# Editing an antibody against a bacterial cupin

The starting design is an antibody Fv that sits mostly on the beta strands of its target, a bacterial cupin. All structures and binding outcomes here come from computer models, not measurements.

Target sequence: MAEERRFKITDFADIPAVPCPCGMSRRAFAESSGGRISFHVVEISTDARMHYHKNHIEIYYILEGSGFLEVDGEKTAVKPGMSILIKEYCRHRSVGKLKIVNVSLPAFDPEDEWFD

Starting design: VH: DVQLQESGPSLVKPSQTLSLTCSVTGDLKSFLGVSWIRKFPGNRLEYMGYVLYSGEIDYNPSLKSRISITRDTSKNQYYLDLNSVTTEDTATYYCANEYLEYWGQGTLVTVSA VL: DIVLTQSPATLSVTPGNSVSLSCRASQSIINFLHWYQQKSHESPRLLIKFASTLESGIPSRFSGSGSGTDFTLSINSVETEDFGMYFCQQAIKLPFTFGGGTKLEIK

Modelled complex:
């Protein structure tokens, strides 16, 4: 049996993109972290529906593009290099064409997406 | 580089609708949409709102009952309609990109009987 | 709406001297503050974005500083082409808002 490693290295180019409400997502680390986190590279190509999560926080990091982030009713312009902490119950959506990192703590649960 | 140019009438009568067109050309790789801004006599600037290429809209609440911003992506044209104008709507109107980096030359619209 | 207060309203300067223009926000806008120059019969020209980032093609005698609520535009060794109006604009929250302007004029 191979020895268990205490790290994992992934090239997201090797991860198949899957559809999400706002575009396409590549996801890693949910299983390998034991559900502690999931790491997403998201290509946002359409305006997302306003939503929130009850059981996790998210961190966005803006990689590319221009647009706005609407968080609890406040729209702000975003630029590459910005980081945004989104806590439980915080209503949020992205507007415009963006490429982001989205980290979920704990790991993303597709059943934990709520709308008003 | 993105180039924007406003066009439309320079004189509008009170109670009518002010209608302007913004024509957009150049490198649209990073272009998200058009904002409209106006400058009143006395140098006060007011952000009016935007429409993005996706159709997403955001209007200044001060104008929300009177303003409509639309677009035709096949023509790269963006439109401003401001209803029920008064002489207080006399201003120079500008279109710009979403972050106000590139501006058109502006068009003076006078509201007068 | 976030209110931006610019001071002074008018600033008279002899070419070759340096000046600073002030913009104060009614609440924190982090660094989401842009500076524009507008000369007579021209459209606004972006000078500085995000408080301190010089826009491409703008002379290096222009600089911006500040964060939170207090911001400064500095012009080192003013040239005759610099006279005109200067506006600040906040870009953190819609609707975007502008300051009332500072007129830079020859002394």
């Amino acid at each position: 049996m191979a020895e268990e490693r205490r790290f994992k290295i992934t090239d997201f180019a090797d991860i198949p993109a899957v559809p999400c409400p706002c575009g396409m997502s590549r996801r890693a680390f949910a299983e390998s972290s034991g559900g502690r986190i999931s790491f997403h590279v998201v290509e946002i190509s359409t305006d997302a529906r306003m939503h929130y999560h009850k059981n996790h926080i998210e961190i966005y990091y803006i990689l590319e593009g221009s647009g706005f982030l609407e968080v609890d009713g406040e729209k702000t312009a975003v630029k590459p290099g910005m980081s945004i902490l989104i806590k439980e119950y915080c209503r949020h959506r992205s507007v415009g064409k963006l490429k982001i990192v989205n980290v979920s703590l704990p790991a993303f649960d597709p059943e934990d997406e709520w709308f008003d | 580089d993105v180039q924007l140019q406003e066009s439309g009438p320079s004189l509008v009568k009170p109670s009518q609708t002010l209608s302007l067109t913004c024509s957009v050309t150049g490198d649209l790789k990073s272009f998200l949409g058009v904002s409209w801004i106006r400058k009143f006599p006395g140098n006060r600037l007011e952000y009016m709102g935007y429409v993005l290429y996706s159709g997403e809209i955001d209007y200044n609440p001060s104008l929300k009952s009177r303003i409509s911003i639309t677009r035709d992506t096949s023509k790269n044209q963006y439109y401003l309609d401001l209803n029920s104008v008064t002489t207080e709507d006399t201003a120079t109107y500008y279109c710009a990109n979403e972050y106000l980096e590139y501006w058109g030359q502006g068009t003076l619209v006078t509201v007068s009987a | 709406d976030i209110v931006l207060t610019q001071s002074p309203a008018t600033l008279s300067v002899t070419p070759g001297n340096s000046v600073s223009l002030s913009c104060r926000a009614s609440q924190s806008i982090i660094n989401f503050l842009h500076w524009y120059q507008q000369k007579s019969h021209e459209s606004p020209r972006l000078l500085i974005k995000f408080a301190s980032t010089l826009e491409s093609g703008i002379p290096s005698r222009f600089s911006g500083s500040g964060s939170g609520t207090d911001f400064t535009l500095s012009i080192n060794s003013v040239e005759t082409e610099d006279f005109g109006m200067y506006f600040c604009q906040q870009a953190i929250k819609l609707p975007f808002t502008f300051g009332g302007g500072t007129k830079l004029e020859i002394k």

Numbering runs sequentially along each chain. Heavy-chain E56 and D58 form salt bridges with target K75, while heavy-chain Y50 and light-chain L94 and F96 gather around target F68. Heavy-chain Y99 hydrogen-bonds to the backbone of target G67 and V78. Each step edits the best design so far.

## Heavy-chain E56->Y + light-chain I92->R

What happens when tyrosine and arginine replace an acid and a hydrophobe? Heavy-chain E56 pairs with target K75 and R93, rests against V95 and lies near the like-charged D47. Light-chain I92 hydrogen-bonds through its backbone to target T76.

The modelled interaction gets much weaker, and no reliable pose emerges. Lost salt bridges are a plausible cause, though either edit could be responsible.

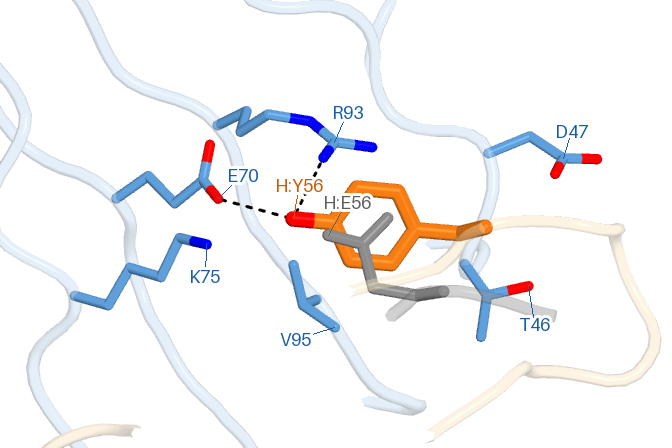
Heavy-chain E56->Y, with the old side chain gray, the new one orange and target residues, including K75 and R93, blue. The close-ups each come from a single predicted structure, whose polar contacts are dashed; some don't hold up in repeat predictions, and the text doesn't count them.

## Heavy-chain E56->W

Can tryptophan alone stand in for the glutamate bridging target K75 and R93?

The modelled interaction becomes far weaker, leaving the antibody's placement uncertain. A bulky neutral ring probably suits these two positive charges poorly.

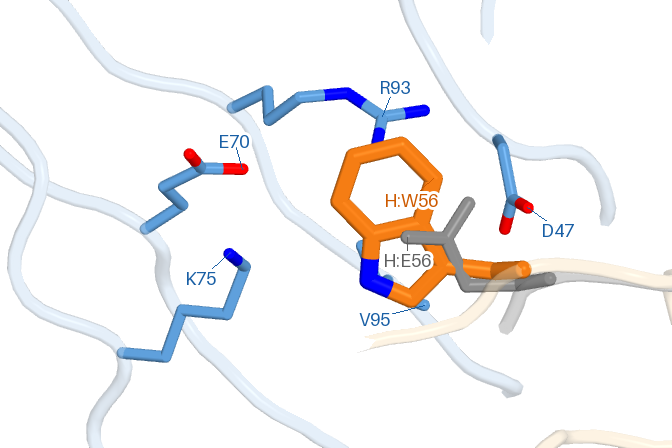
Heavy-chain E56->W beside target D47, K75, R93 and V95.

## Heavy-chain Y53->R + D58->N

How does a more positive loop fare? Heavy-chain Y53 has no consistent target contact, while D58 pairs with target K75.

This gives a much weaker modelled interaction and no dependable pose. Asparagine cannot keep the salt bridge, which may matter, but the arginine could also contribute.

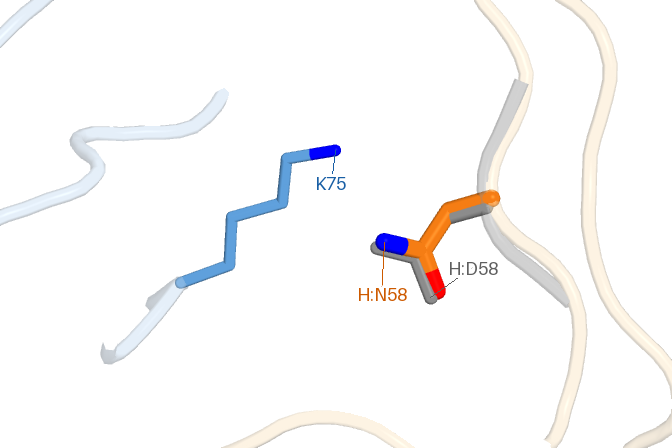
Heavy-chain D58->N near target K75, overlaid on the earlier design's pose.

## Heavy-chain E56->F + light-chain A91->V

What about more hydrophobic side chains? Heavy-chain E56 holds target K75 and R93, and light-chain A91 grazes target A77.

The modelled interaction weakens sharply, with no trustworthy pose. As with the other rings at heavy-chain 56, the missing charge is a likely cause, although valine's share is unknown.

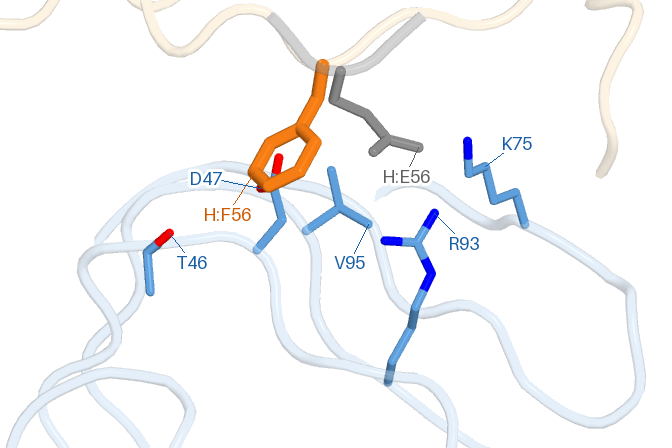
Heavy-chain E56->F overlaid on the earlier design's pose, with target K75, R93 and V95.

## Heavy-chain L32->N + light-chain L94->W

Can two interface leucines be exchanged? Heavy-chain L32 rests on target G96. Light-chain L94 lies against target F68 and K75, sharing a backbone hydrogen bond with the latter.

The modelled interaction gets far weaker, and the new contacts cannot be read reliably. Tryptophan may crowd its site, or asparagine may suit a leucine's place poorly. The starting design remains the best design so far.

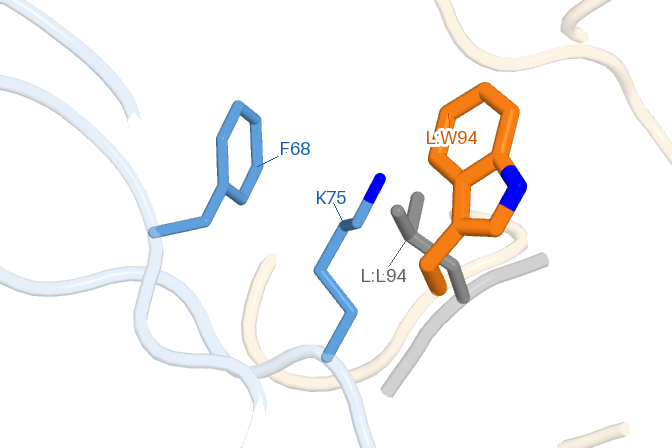
Light-chain L94->W beside target F68 and K75.

## Light-chain N31->D

Does charge matter at light-chain N31, which has no steady contact with the target?

The modelled interaction gets stronger, and the edit is carried forward. The aspartate forms a salt bridge with target K79, while light-chain F32 gains packing on target V78 and light-chain I92 on target T76. The likely benefit is a new charge pair with almost no change in side-chain size.

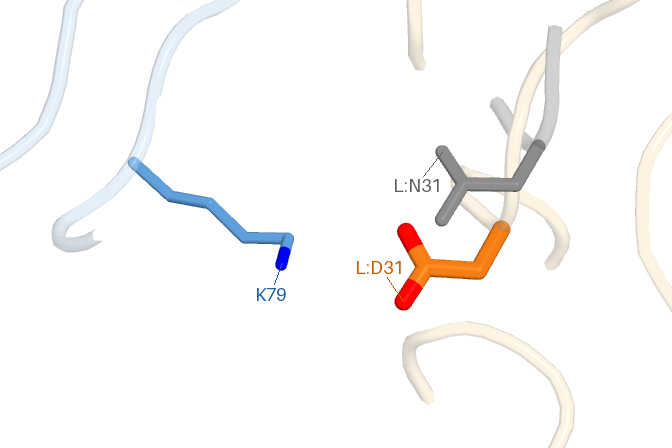
Light-chain N31->D with target K79.

## Light-chain F32->L

Can leucine do the job of light-chain F32, whose ring covers target A77, V78, K79 and M82?

The modelled interaction weakens, so phenylalanine stays. Leucine keeps only target K79 and M82, and heavy-chain Y99 loses a hydrogen bond to the backbone of target S66. Reduced coverage around target A77 may outweigh the contacts gained elsewhere.

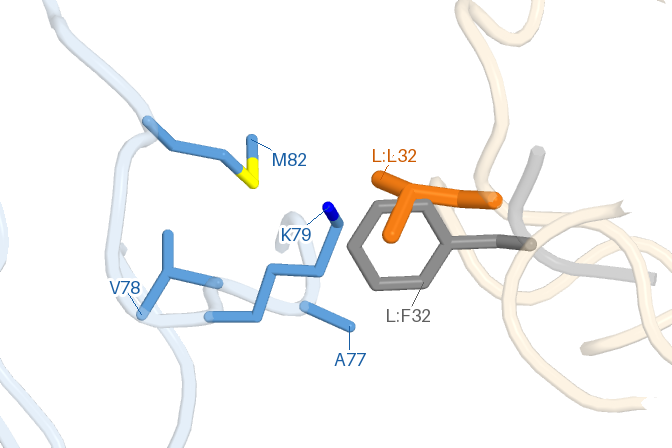
Light-chain F32->L against target A77, V78, K79 and M82.

## Light-chain A91->F + L94->K

What do a ring and a positive charge do in this loop? Light-chain A91 just brushes target A77, and light-chain L94 sits against target F68 and K75.

The result is a far weaker modelled interaction without a settled pose. Lysine may be repelled by target K75, and phenylalanine may not fit an alanine's space.

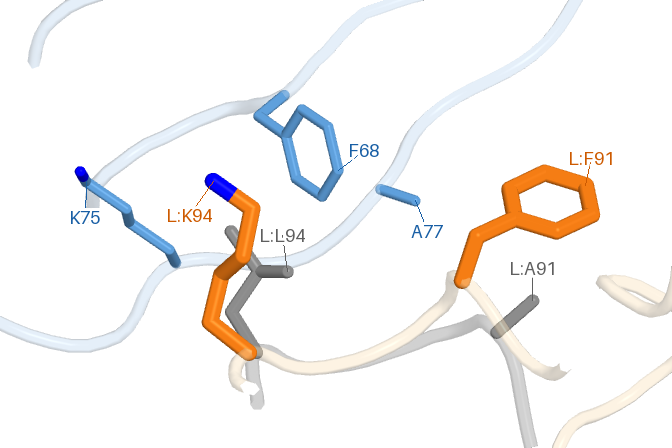
Light-chain A91->F + L94->K with target F68, K75 and A77.

## Heavy-chain Y50->Q + light-chain F32->R

Can polar side chains replace two aromatics? Heavy-chain Y50 hydrogen-bonds to target K75, and light-chain F32 spans target A77, V78, K79 and M82.

The modelled interaction gets much weaker, with no reliable placement. Arginine beside target K79 could be unfavorable, as could losing either ring.

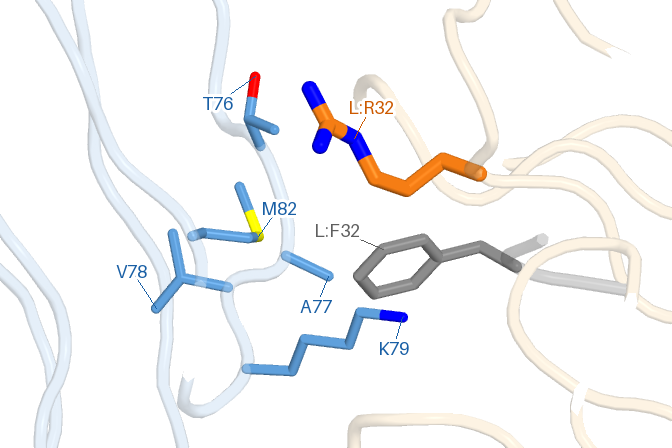
Light-chain F32->R near target A77, K79 and M82.

## Heavy-chain L52->I

Does branching matter at heavy-chain L52, which only skims target V95?

The modelled interaction stays about the same, and leucine is retained. Isoleucine lightly touches target V95 and G96, while heavy-chain Y53 gains contacts with target G96 and the S45 backbone. Such a marginal position probably accommodates either shape.

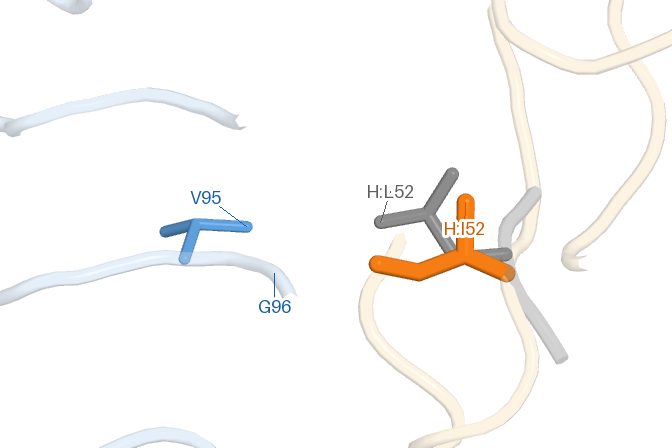
Heavy-chain L52->I beside target V95 and G96.

## Heavy-chain E56->D + light-chain F32->M

What comes of a shorter acid and a flexible hydrophobe? Heavy-chain E56 engages target K75, R93 and V95, while light-chain F32 covers target A77, V78, K79 and M82.

Together they make the modelled interaction stronger, and both join the best design so far. Aspartate keeps both salt bridges and the V95 contact, still near target D47. Methionine holds target A77, K79 and M82. Target K75 also gains a hydrogen bond from the heavy-chain I57 backbone and packing from heavy-chain D58. The shorter acid may draw its loop closer, but neither edit can be credited alone.

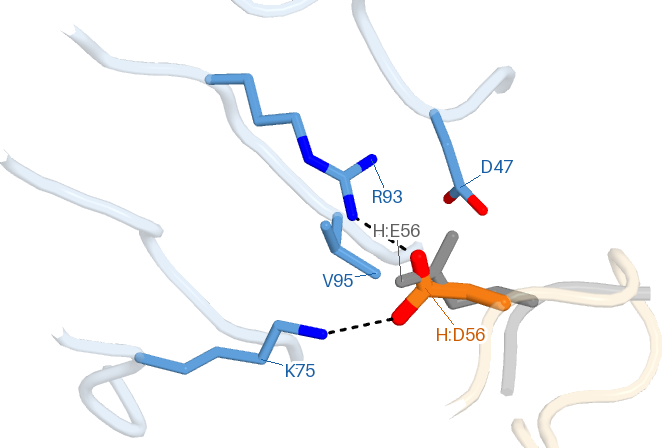
Heavy-chain E56->D among target D47, K75, R93 and V95.

## Heavy-chain E98->L

How does leucine compare with heavy-chain E98, which makes only glancing contact with target S66 and F68?

The modelled interaction gets weaker, and the edit is dropped. Leucine settles against target F68, but heavy-chain L32 loses its packing on target S66 and G96, and heavy-chain Y99 on target A77. This spot may prefer a polar side chain, though the contacts leave the cause open.

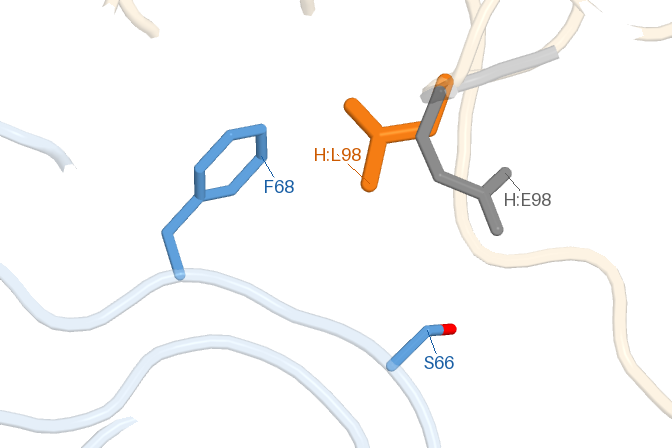
Heavy-chain E98->L with target S66 and F68.

## Heavy-chain L32->I

What if heavy-chain L32, now resting on target S66, G96 and K97, becomes its isomer?

The modelled interaction is essentially unchanged, so leucine stays. Isoleucine touches that patch more loosely, and heavy-chain Y99 loses its packing on target A77. Gains elsewhere, including a hydrogen bond from heavy-chain E98 to target S66, may compensate.

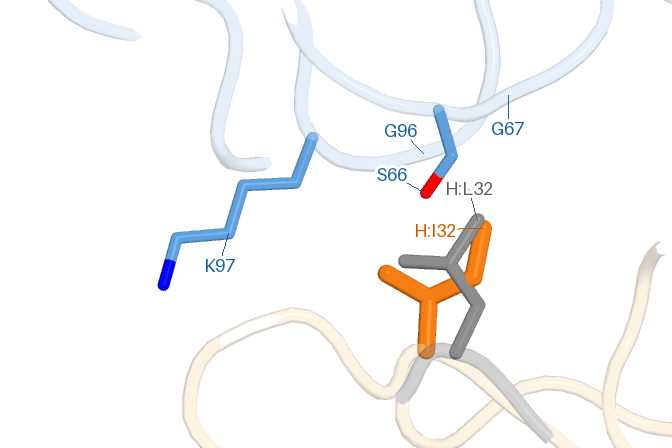
Heavy-chain L32->I near target S66, G67, G96 and K97.

## Heavy-chain D56->K + light-chain A91->V

What follows from reversing a charge and enlarging an alanine? Heavy-chain D56 pairs with target K75 and R93 near D47, and light-chain A91 grazes target A77.

The modelled interaction becomes far weaker, with no dependable pose. Repulsion from target K75 and R93 probably outweighs any attraction to D47, although valine again clouds the comparison.

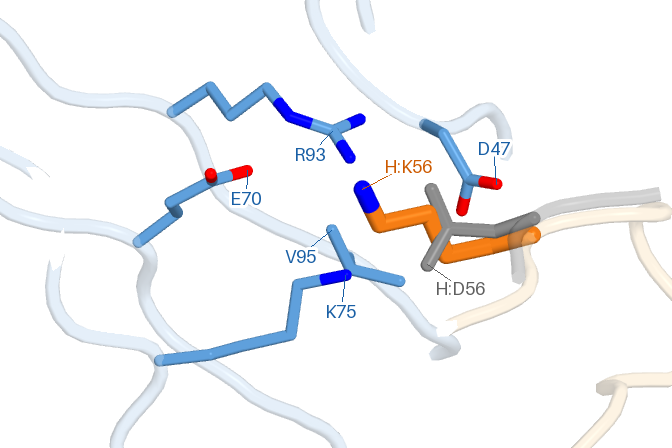
Heavy-chain D56->K overlaid on the earlier design's pose, with target D47, K75 and R93.

## Light-chain I30->L + I92->L

Do two swaps to leucine make a difference? Light-chain I30 has no steady target contact. Light-chain I92 leans on target T76 and shares a backbone hydrogen bond with target A77.

The modelled interaction strengthens, and both edits are kept. Light-chain L30 now brushes target M82, while L92 preserves the old contacts. These small differences do not clearly explain the gain.

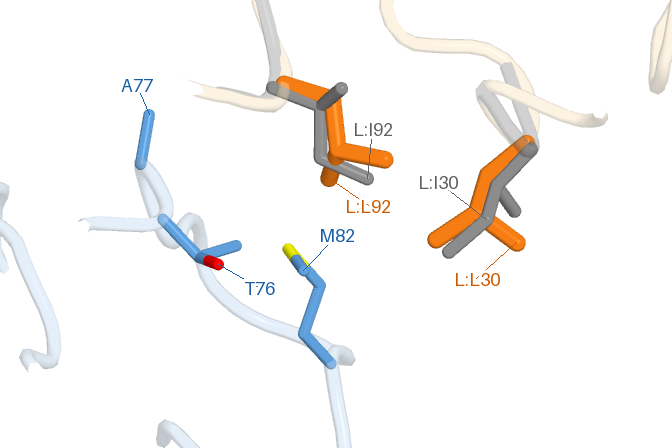
Light-chain I30->L + I92->L with target T76, A77 and M82.

## What this cupin wants from a binder

The best design overall carries heavy-chain E56->D and light-chain I30->L + N31->D + F32->M + I92->L. Its modelled interaction is much stronger than at the start, and its interface is confidently predicted.

Final design: VH: DVQLQESGPSLVKPSQTLSLTCSVTGDLKSFLGVSWIRKFPGNRLEYMGYVLYSGDIDYNPSLKSRISITRDTSKNQYYLDLNSVTTEDTATYYCANEYLEYWGQGTLVTVSA VL: DIVLTQSPATLSVTPGNSVSLSCRASQSILDMLHWYQQKSHESPRLLIKFASTLESGIPSRFSGSGSGTDFTLSINSVETEDFGMYFCQQALKLPFTFGGGTKLEIK

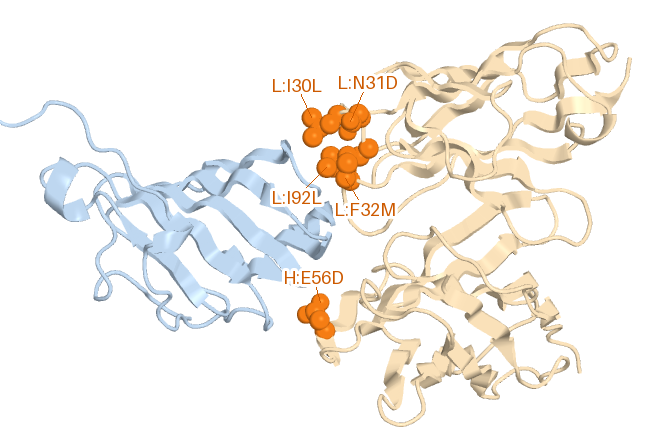
The final complex, with the target pale blue, the binder pale orange and side chains that differ from the start as orange spheres.

The predictions favor acids facing the target's positive charges: heavy-chain 56 at target K75 and R93, light-chain 31 at target K79, and probably heavy-chain 58 at target K75.

They also favor a hydrophobic center. Heavy-chain Y50 and Y99 and light-chain L94 and F96 surround target F68, with both tyrosines adding hydrogen bonds. Light-chain 32 appears to need a hydrophobe reaching from target A77 to M82, as phenylalanine and methionine do. Light-chain L92 and L94 bond backbone to backbone with the target strand.

The predictions argue against aromatics or lysine at heavy-chain 56, and against leucine at light-chain 32 or heavy-chain 98. Extra bulk at light-chain 91 or 94 and positive charge at light-chain 32 or 94 also look risky, though that evidence comes only from paired edits.